Side-chain swaps in a minibinder against a nuclear transport factor 2 family protein

The target is a nuclear transport factor 2 family protein from Actinomadura, possibly just one domain of it.

Target sequence: MAPHDPTADARLDALADRAELVTLLDRYARALDDRAFDAHSLAALFTPDATVGVPSQEHEGLTDLSQYLTDSLAAFGTTQHIYANHLIELRGDEASLRVNSNATYVLLDTERVYVAGAVVTGTAVRTPYGWRLKTLTLTPTWDTIAMSPAAEPSGSGGSVDASDLADDE

Starting binder sequence: SREALREALRELIDLIEEILASGDPDEDDIHRLIMLMHNHGFMKPVDYSKFSKEEFIEFARRTLKEYREKLAAVEAA

Predicted complex (target, then binder):
Amino acid sequence: MAPHDPTADARLDALADRAELVTLLDRYARALDDRAFDAHSLAALFTPDATVGVPSQEHEGLTDLSQYLTDSLAAFGTTQHIYANHLIELRGDEASLRVNSNATYVLLDTERVYVAGAVVTGTAVRTPYGWRLKTLTLTPTWDTIAMSPAAEPSGSGGSVDASDLADDE
Amino acid sequence: SREALREALRELIDLIEEILASGDPDEDDIHRLIMLMHNHGFMKPVDYSKFSKEEFIEFARRTLKEYREKLAAVEAA
Repeated sequence: MAPHDPTADARLDALADRAELVTLLDRYARALDDRAFDAHSLAALFTPDATVGVPSQEHEGLTDLSQYLTDSLAAFGTTQHIYANHLIELRGDEASLRVNSNATYVLLDTERVYVAGAVVTGTAVRTPYGWRLKTLTLTPTWDTIAMSPAAEPSGSGGSVDASDLADDE
Repeated sequence: SREALREALRELIDLIEEILASGDPDEDDIHRLIMLMHNHGFMKPVDYSKFSKEEFIEFARRTLKEYREKLAAVEAA
């Protein structure tokens, strides 16, 4: 290898950026599971003007983001968000992000476990303090409650009573 | 987006109407509504785990009214 290769340096920089962005996304998933929503923790993940949410409901800015995220998980005790299949497109000091999310949710007081799939898309920007998420949108795709035989709604031509769980018939 | 919001509200309204029409909602109905609200970003700071059946029915009725009003506003725009 030549002593200095500007093309090799650019490739190393891109690899480092990709690794940082993967870590940034995984740190957000960890923050969800740890309920690490204090202002300092969120400022380390997001730009001050970040948009976070789902297609139908987005939260803008760091003001009250802690409460928004806390409320979003209020029904659940243990959660585990697994982010995989990271696709990152770098454009200088900006990046586009896509991951698959597979999350496990334990409902409070029932110990029932649900699994949900989603696609997480977003953008990030390089700041003087490192990469930060600027937009992050979680688009749900499936969950195990919609697949449960005991969850047939009465409006669909059938009805299911929780006292008549499918296994207790 | 406005289209995503409209679709989410219709889906939520349909589920709540189905649950209330049963006349005797159960834990699975509560969990279905909680999960759908979560998926669309409508969770509130309410302890869902402590609902009696009667409290759930009242919650569902208030929520249905709220979502119908919100949907009407979205469609009027």

All structures and outcomes here are computed rather than measured, and real binding may differ.

Step 1. A8→E changes an alanine in the binder's first helix that only grazes target S56. Introducing it is predicted to lower binding sharply. The variant cannot be placed on the target with confidence, so its contacts are unknown. A long, charged side chain may not fit so near the target's loop. The starting sequence remains the working design.

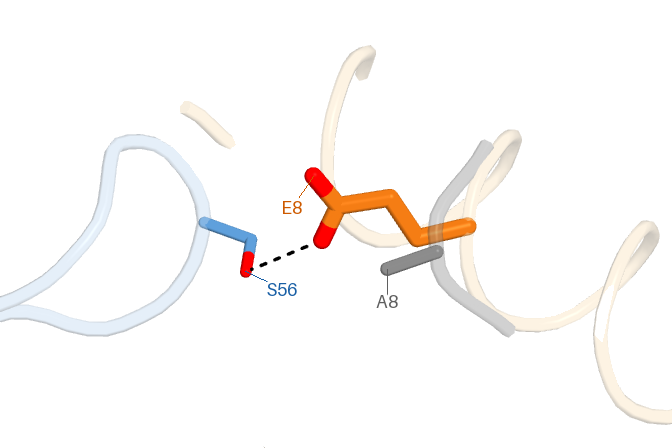
A8→E beside target S56, with the old side chain in gray, the new one in orange and target residues in blue. Only one of the repeated predictions is pictured each time, with dashes for its possible hydrogen bonds; the text follows the consensus of the predictions, so the two can differ.

Step 2. R32→I replaces an arginine in the binder's second helix that rests against target I145. The swap reduces predicted affinity. Isoleucine hardly reaches I145, and a new hydrogen bond from binder H38 to target S72 does not compensate. Arginine's long, flexible stem probably spans a gap that a short, branched side chain cannot. R32 stays.

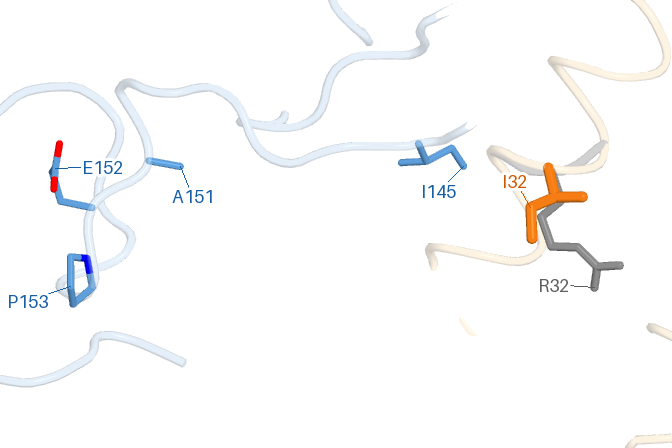
R32→I with target I145, A151, E152 and P153.

Step 3. R32→Y + H38→W alters two residues in the second helix. Binder R32 touches target I145, while H38 lies against target F76 and Y105 and hydrogen-bonds to the backbone of S72. With both swaps, the modelled complex seems much more loosely bound. Y32 finds no lasting partner. W38 keeps the histidine's contacts and also presses on target S72 and Y114, but the binder shifts, and its M43 and Y48 leave target A75. Lost packing at 32 or crowding at 38 could be responsible, and neither swap is kept.

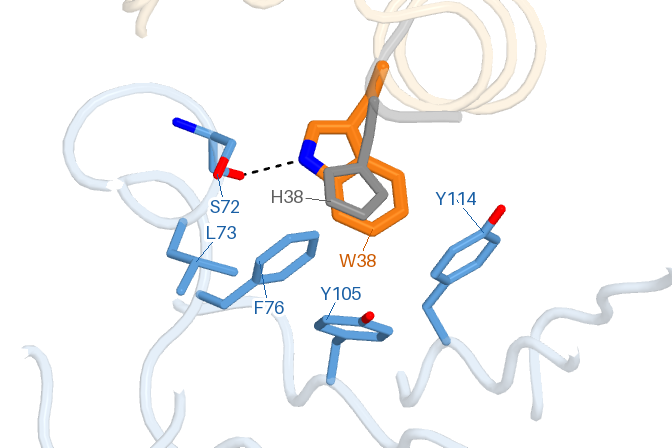
H38→W among target S72, L73, F76, Y105 and Y114.

Step 4. M43→A shortens a binder loop residue that lies across target D71, S72 and A75. If the binder takes this swap, the complex is expected to form about as readily. The pose shifts and alanine retains only the S72 contact, suggesting that methionine's extra reach contributes little. The working design is unchanged.

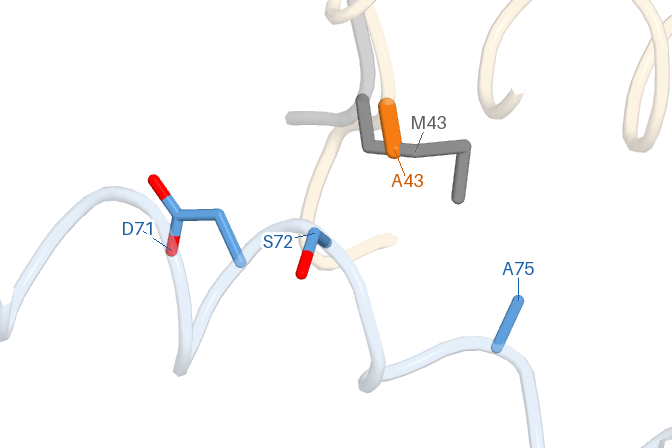
M43→A beside target D71, S72 and A75.

Step 5. K44→E reverses the charge of a binder loop residue that brushes target A74. The variant is predicted to be about as good a binder as the working design. The pose moves, and glutamate makes no consistent contact with the target. This position probably faces mostly solvent, where either charge is comfortable. K44 stays.

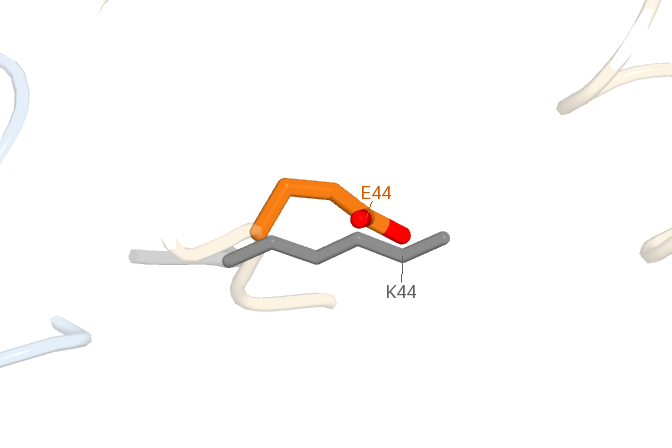
K44→E, with no target residue near enough to be drawn.

Step 6. D28→Q removes the charge from a residue in the binder's second helix that forms a salt bridge with target R112. Introducing it should leave predicted binding essentially intact. In a shifted pose, glutamine hydrogen-bonds to target Y114 and touches E152. These contacts may offset the lost salt bridge. The swap is not carried forward.

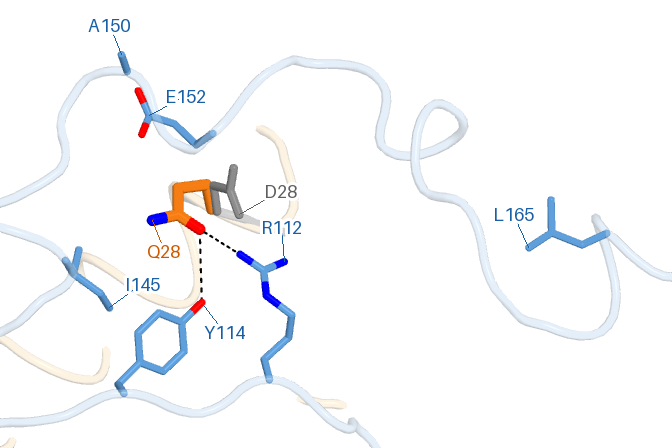
D28→Q with nearby target residues including R112, Y114 and E152.

Step 7. E18→S changes a residue in the binder's first helix that has no persistent target contact. The swap is roughly neutral for predicted affinity. Serine likewise has no regular partner, as suits a position outside the interface. Binder M43 loses touch with target A75, at little apparent cost. E18 stays.

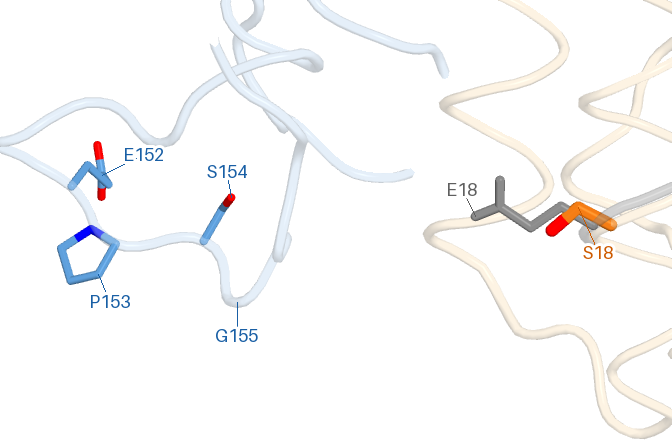
E18→S near target E152, P153, S154 and G155.

Step 8. H40→Y + S49→A combines swaps in the second helix and the loop that follows. Binder H40 makes a backbone hydrogen bond with target S56, while S49 sits against target L108 and D109 and hydrogen-bonds to D109. With the pair, the modelled complex seems more tightly bound. Y40 keeps the backbone bond, and A49 keeps the packing but gives up the hydrogen bond. The pose shifts, bringing binder N39 against target M147. A better overall seating may explain the gain, but neither swap can take the credit alone. Both enter the working design.

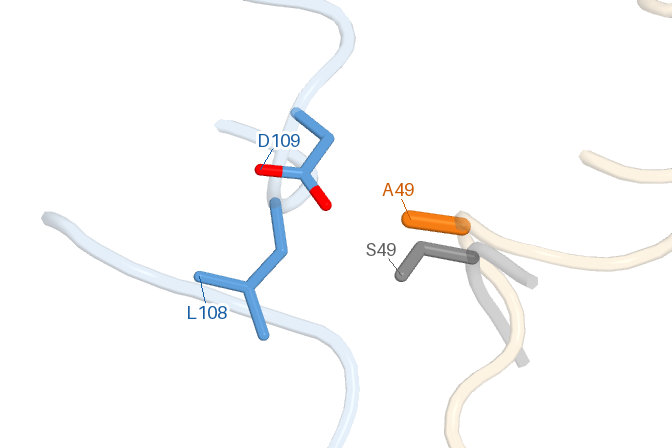
S49→A beside target L108 and D109.

Step 9. M43→A returns in the new background, where binder M43 touches target D71, S72, A75 and F76. If the binder takes this swap, the complex is again expected to form about as readily. Alanine reaches only S72, and binder A49 loses its contact with target L108. As in step 4, methionine's broad footprint seems to be worth little. The working design keeps M43.

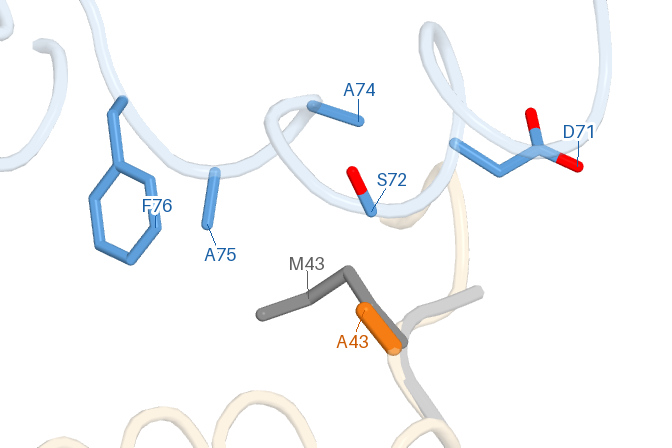
M43→A with target D71, S72, A74, A75 and F76.

Step 10. Y40→S removes the ring from the binder residue whose backbone hydrogen-bonds to target S56. The variant is predicted to be a worse binder than the working design. The backbone bond survives, but the pose shifts, separating binder M35 from target Y105, N39 from M147 and A49 from L108. Binder H38 gains packing against target S72, and G41 a backbone bond with target Q57. Since histidine, tyrosine and serine all make the S56 bond, it cannot explain their differences; the tyrosine ring may instead help set the binder's position. Y40 stays.

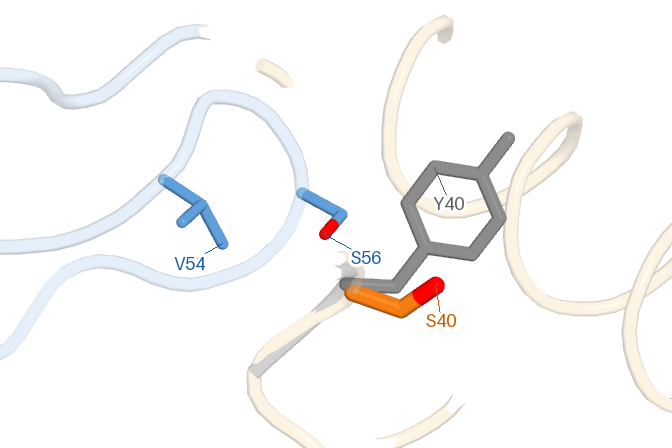
Y40→S near target V54 and S56, with the old binder laid onto the new pose.

Step 11. H38→L changes the second-helix residue that now lies against target F76 and Y105. Introducing it is predicted to raise binding. Leucine keeps both partners, and in a shifted pose binder I34 and M35 reach target Y114. Binder H31 leaves target L107, R32 leaves I145 and M35 leaves F76. A compact nonpolar side chain probably suits this aromatic patch better than polar histidine, while avoiding the bulk of the tryptophan in step 3. L38 joins the working design.

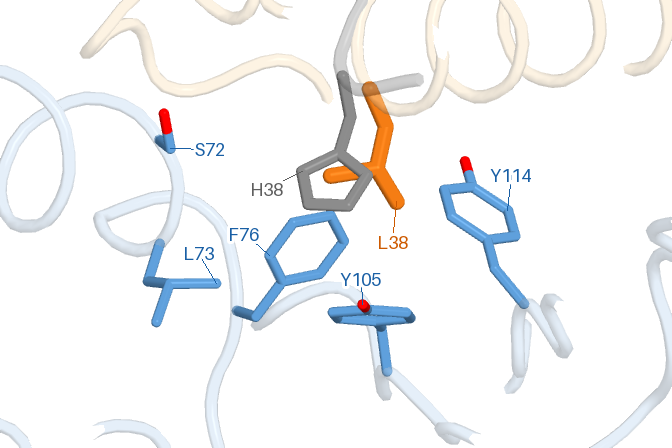
H38→L among target S72, L73, F76, Y105 and Y114.

Step 12. P45→G replaces a binder loop proline that rests on target D71. The swap reduces predicted affinity. Glycine only skims target D71 and A74, the pose shifts, and binder I34 loses target Y114. Proline's ring likely both supplies contact surface and restrains the loop, whereas glycine leaves it flexible. P45 stays.

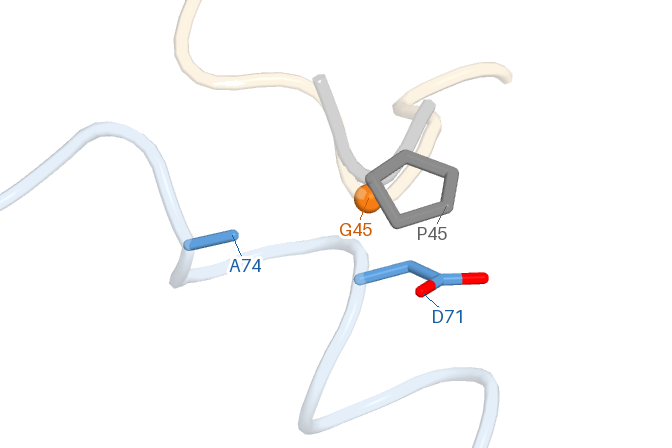
P45→G near target D71 and A74, with the old binder laid onto the new pose.

Step 13. E27→Y changes a second-helix glutamate that forms a salt bridge with target R112 in the working design. With this swap, the modelled complex seems far more loosely bound. Tyrosine makes only glancing contact with R112, while binder H31 comes away from that arginine and I34 from target Y114. Binder D47 also moves away from the like-charged target D109, but any relief is insufficient. The likely cost is the lost charge pairing, perhaps compounded by the ring's bulk. E27 stays.

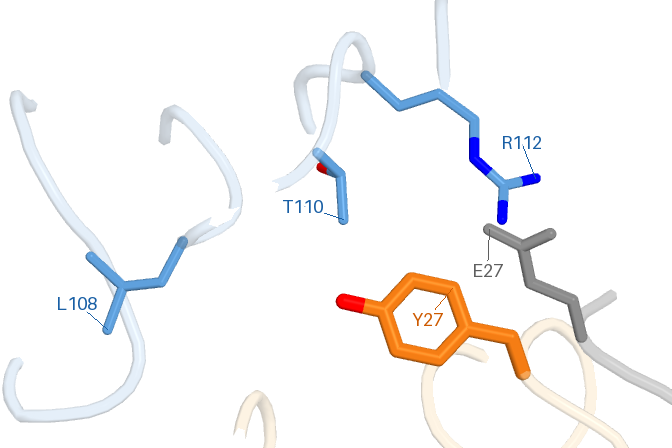
E27→Y beside target L108, T110 and R112.

Step 14. H31→I replaces a second-helix histidine that touches target R112 and Y114 and hydrogen-bonds to Y114. If the binder takes this swap, the complex is expected to form less readily. Isoleucine contacts target L107, R112 and I145, and binder L38 gains target S72, but both position 31 and binder I34 lose Y114. A branched side chain may wedge awkwardly between the helix and the target. The swap is dropped.

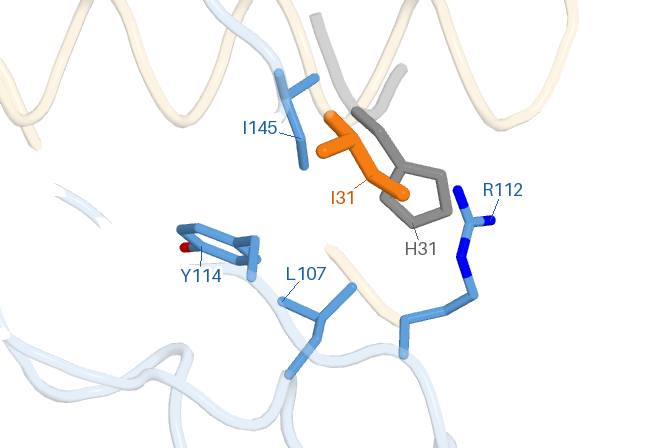
H31→I among target L107, R112, Y114 and I145.

Step 15. H31→G removes that same binder side chain altogether, along with its packing against target R112 and Y114 and its hydrogen bond. The variant is predicted to be a better binder than the working design. Glycine comes only faintly into contact with target Y114 and I145, but its neighbors gain: binder R32 meets target I145, I34 meets F76 and L38 meets S72. The hydrogen bond is therefore dispensable and unlikely to explain step 14 alone. Removing bulk probably lets the helix settle against the target, outweighing glycine's usual cost to helix stability. G31 enters the working design.

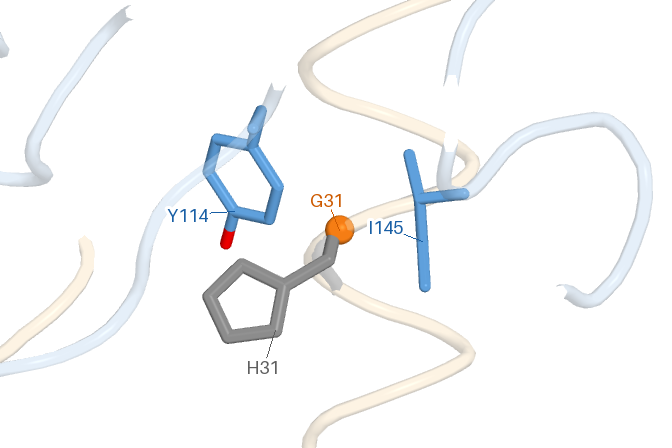
H31→G near target Y114 and I145, with the old binder laid onto the new pose.

Step 16. L5→I + M35→F changes a residue in each of the binder's first two helices. L5 lightly touches target S56 and Q57, and M35 lies against target Y114, D143 and I145. Introducing the pair is predicted to lower binding greatly. I5 sits against S56, and F35 adds target F76, Y105 and A116 to methionine's partners. However, binder I34 and Y48 lose target L107, and M43 loses F76. The rigid ring may displace neighboring contacts, or isoleucine may disturb the first helix; the effects cannot be separated. Neither swap is kept.

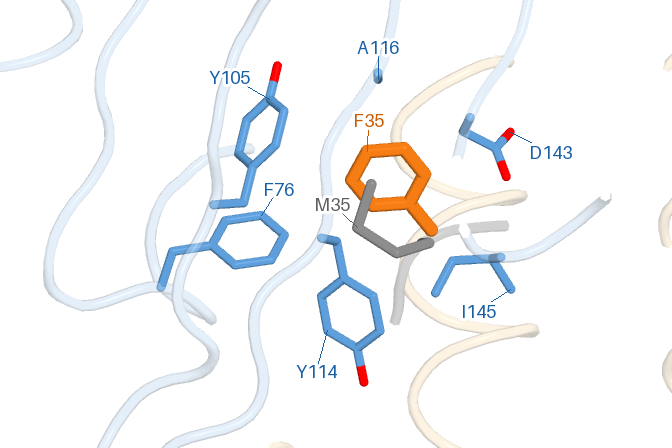
M35→F among target F76, Y105, Y114, A116, D143 and I145.

Step 17. A49→E changes a binder loop alanine that now sits just within reach of target L107, L108 and T110. The swap strongly reduces predicted affinity. No reliable binding arrangement emerges, so any explanation is tentative. Glutamate may be too large for a site that accepts serine and alanine, and it could repel nearby target D109. A49 stays.

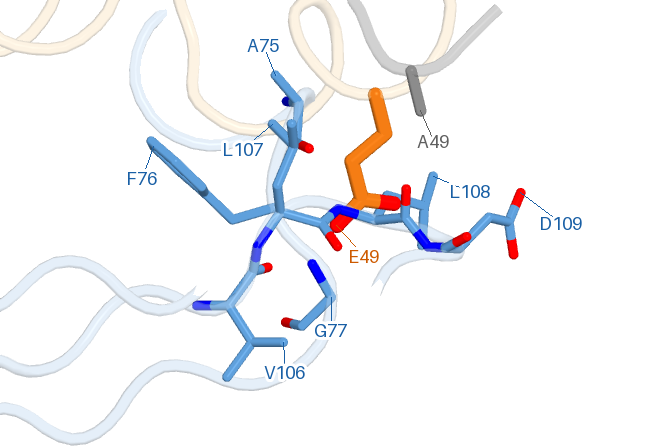
A49→E near target residues including L107, L108 and D109, with the variant laid onto the earlier design's pose.

The best design overall is the one from step 15, carrying H31→G + H38→L + H40→Y + S49→A. It is predicted to bind far better than the starting sequence, with a confidently modelled interface.

Final binder sequence: SREALREALRELIDLIEEILASGDPDEDDIGRLIMLMLNYGFMKPVDYAKFSKEEFIEFARRTLKEYREKLAAVEAA

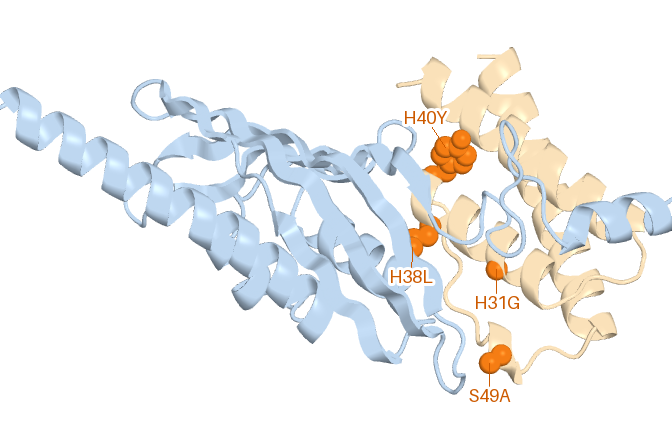
The whole final complex, with the target in pale blue, the binder in pale orange and side chains that differ from the start as orange spheres.

The predictions favor a binder whose second helix lays moderately sized nonpolar side chains over target F76, Y105, L107, Y114 and I145. Binder I34, M35 and L38 form this core, helped by glycine at 31, which appears to make room, and the long arginine at 32. Binder N39 adds a hydrogen bond to target D143, and S1 and Y40 make backbone bonds with target P55 and S56.

Around that core, the predictions favor glutamate at binder position 27 near target R112, tyrosine over serine at 40, proline at 45 and small residues at 8 and 49. Binder Y48 rests against target A75 and L107, and K50 pairs with target D109, though neither was varied. Binder positions 18, 28, 43 and 44 tolerate the swaps tried.

The predictions argue against glutamate at 8 or 49, tyrosine at 27, isoleucine at 31 or 32 and glycine at 45. Large aromatics at 32, 35 and 38 are also suspect, although they appear only in paired swaps. This target seems to reward side chains that let the whole helix sit well, even when they touch less of it themselves.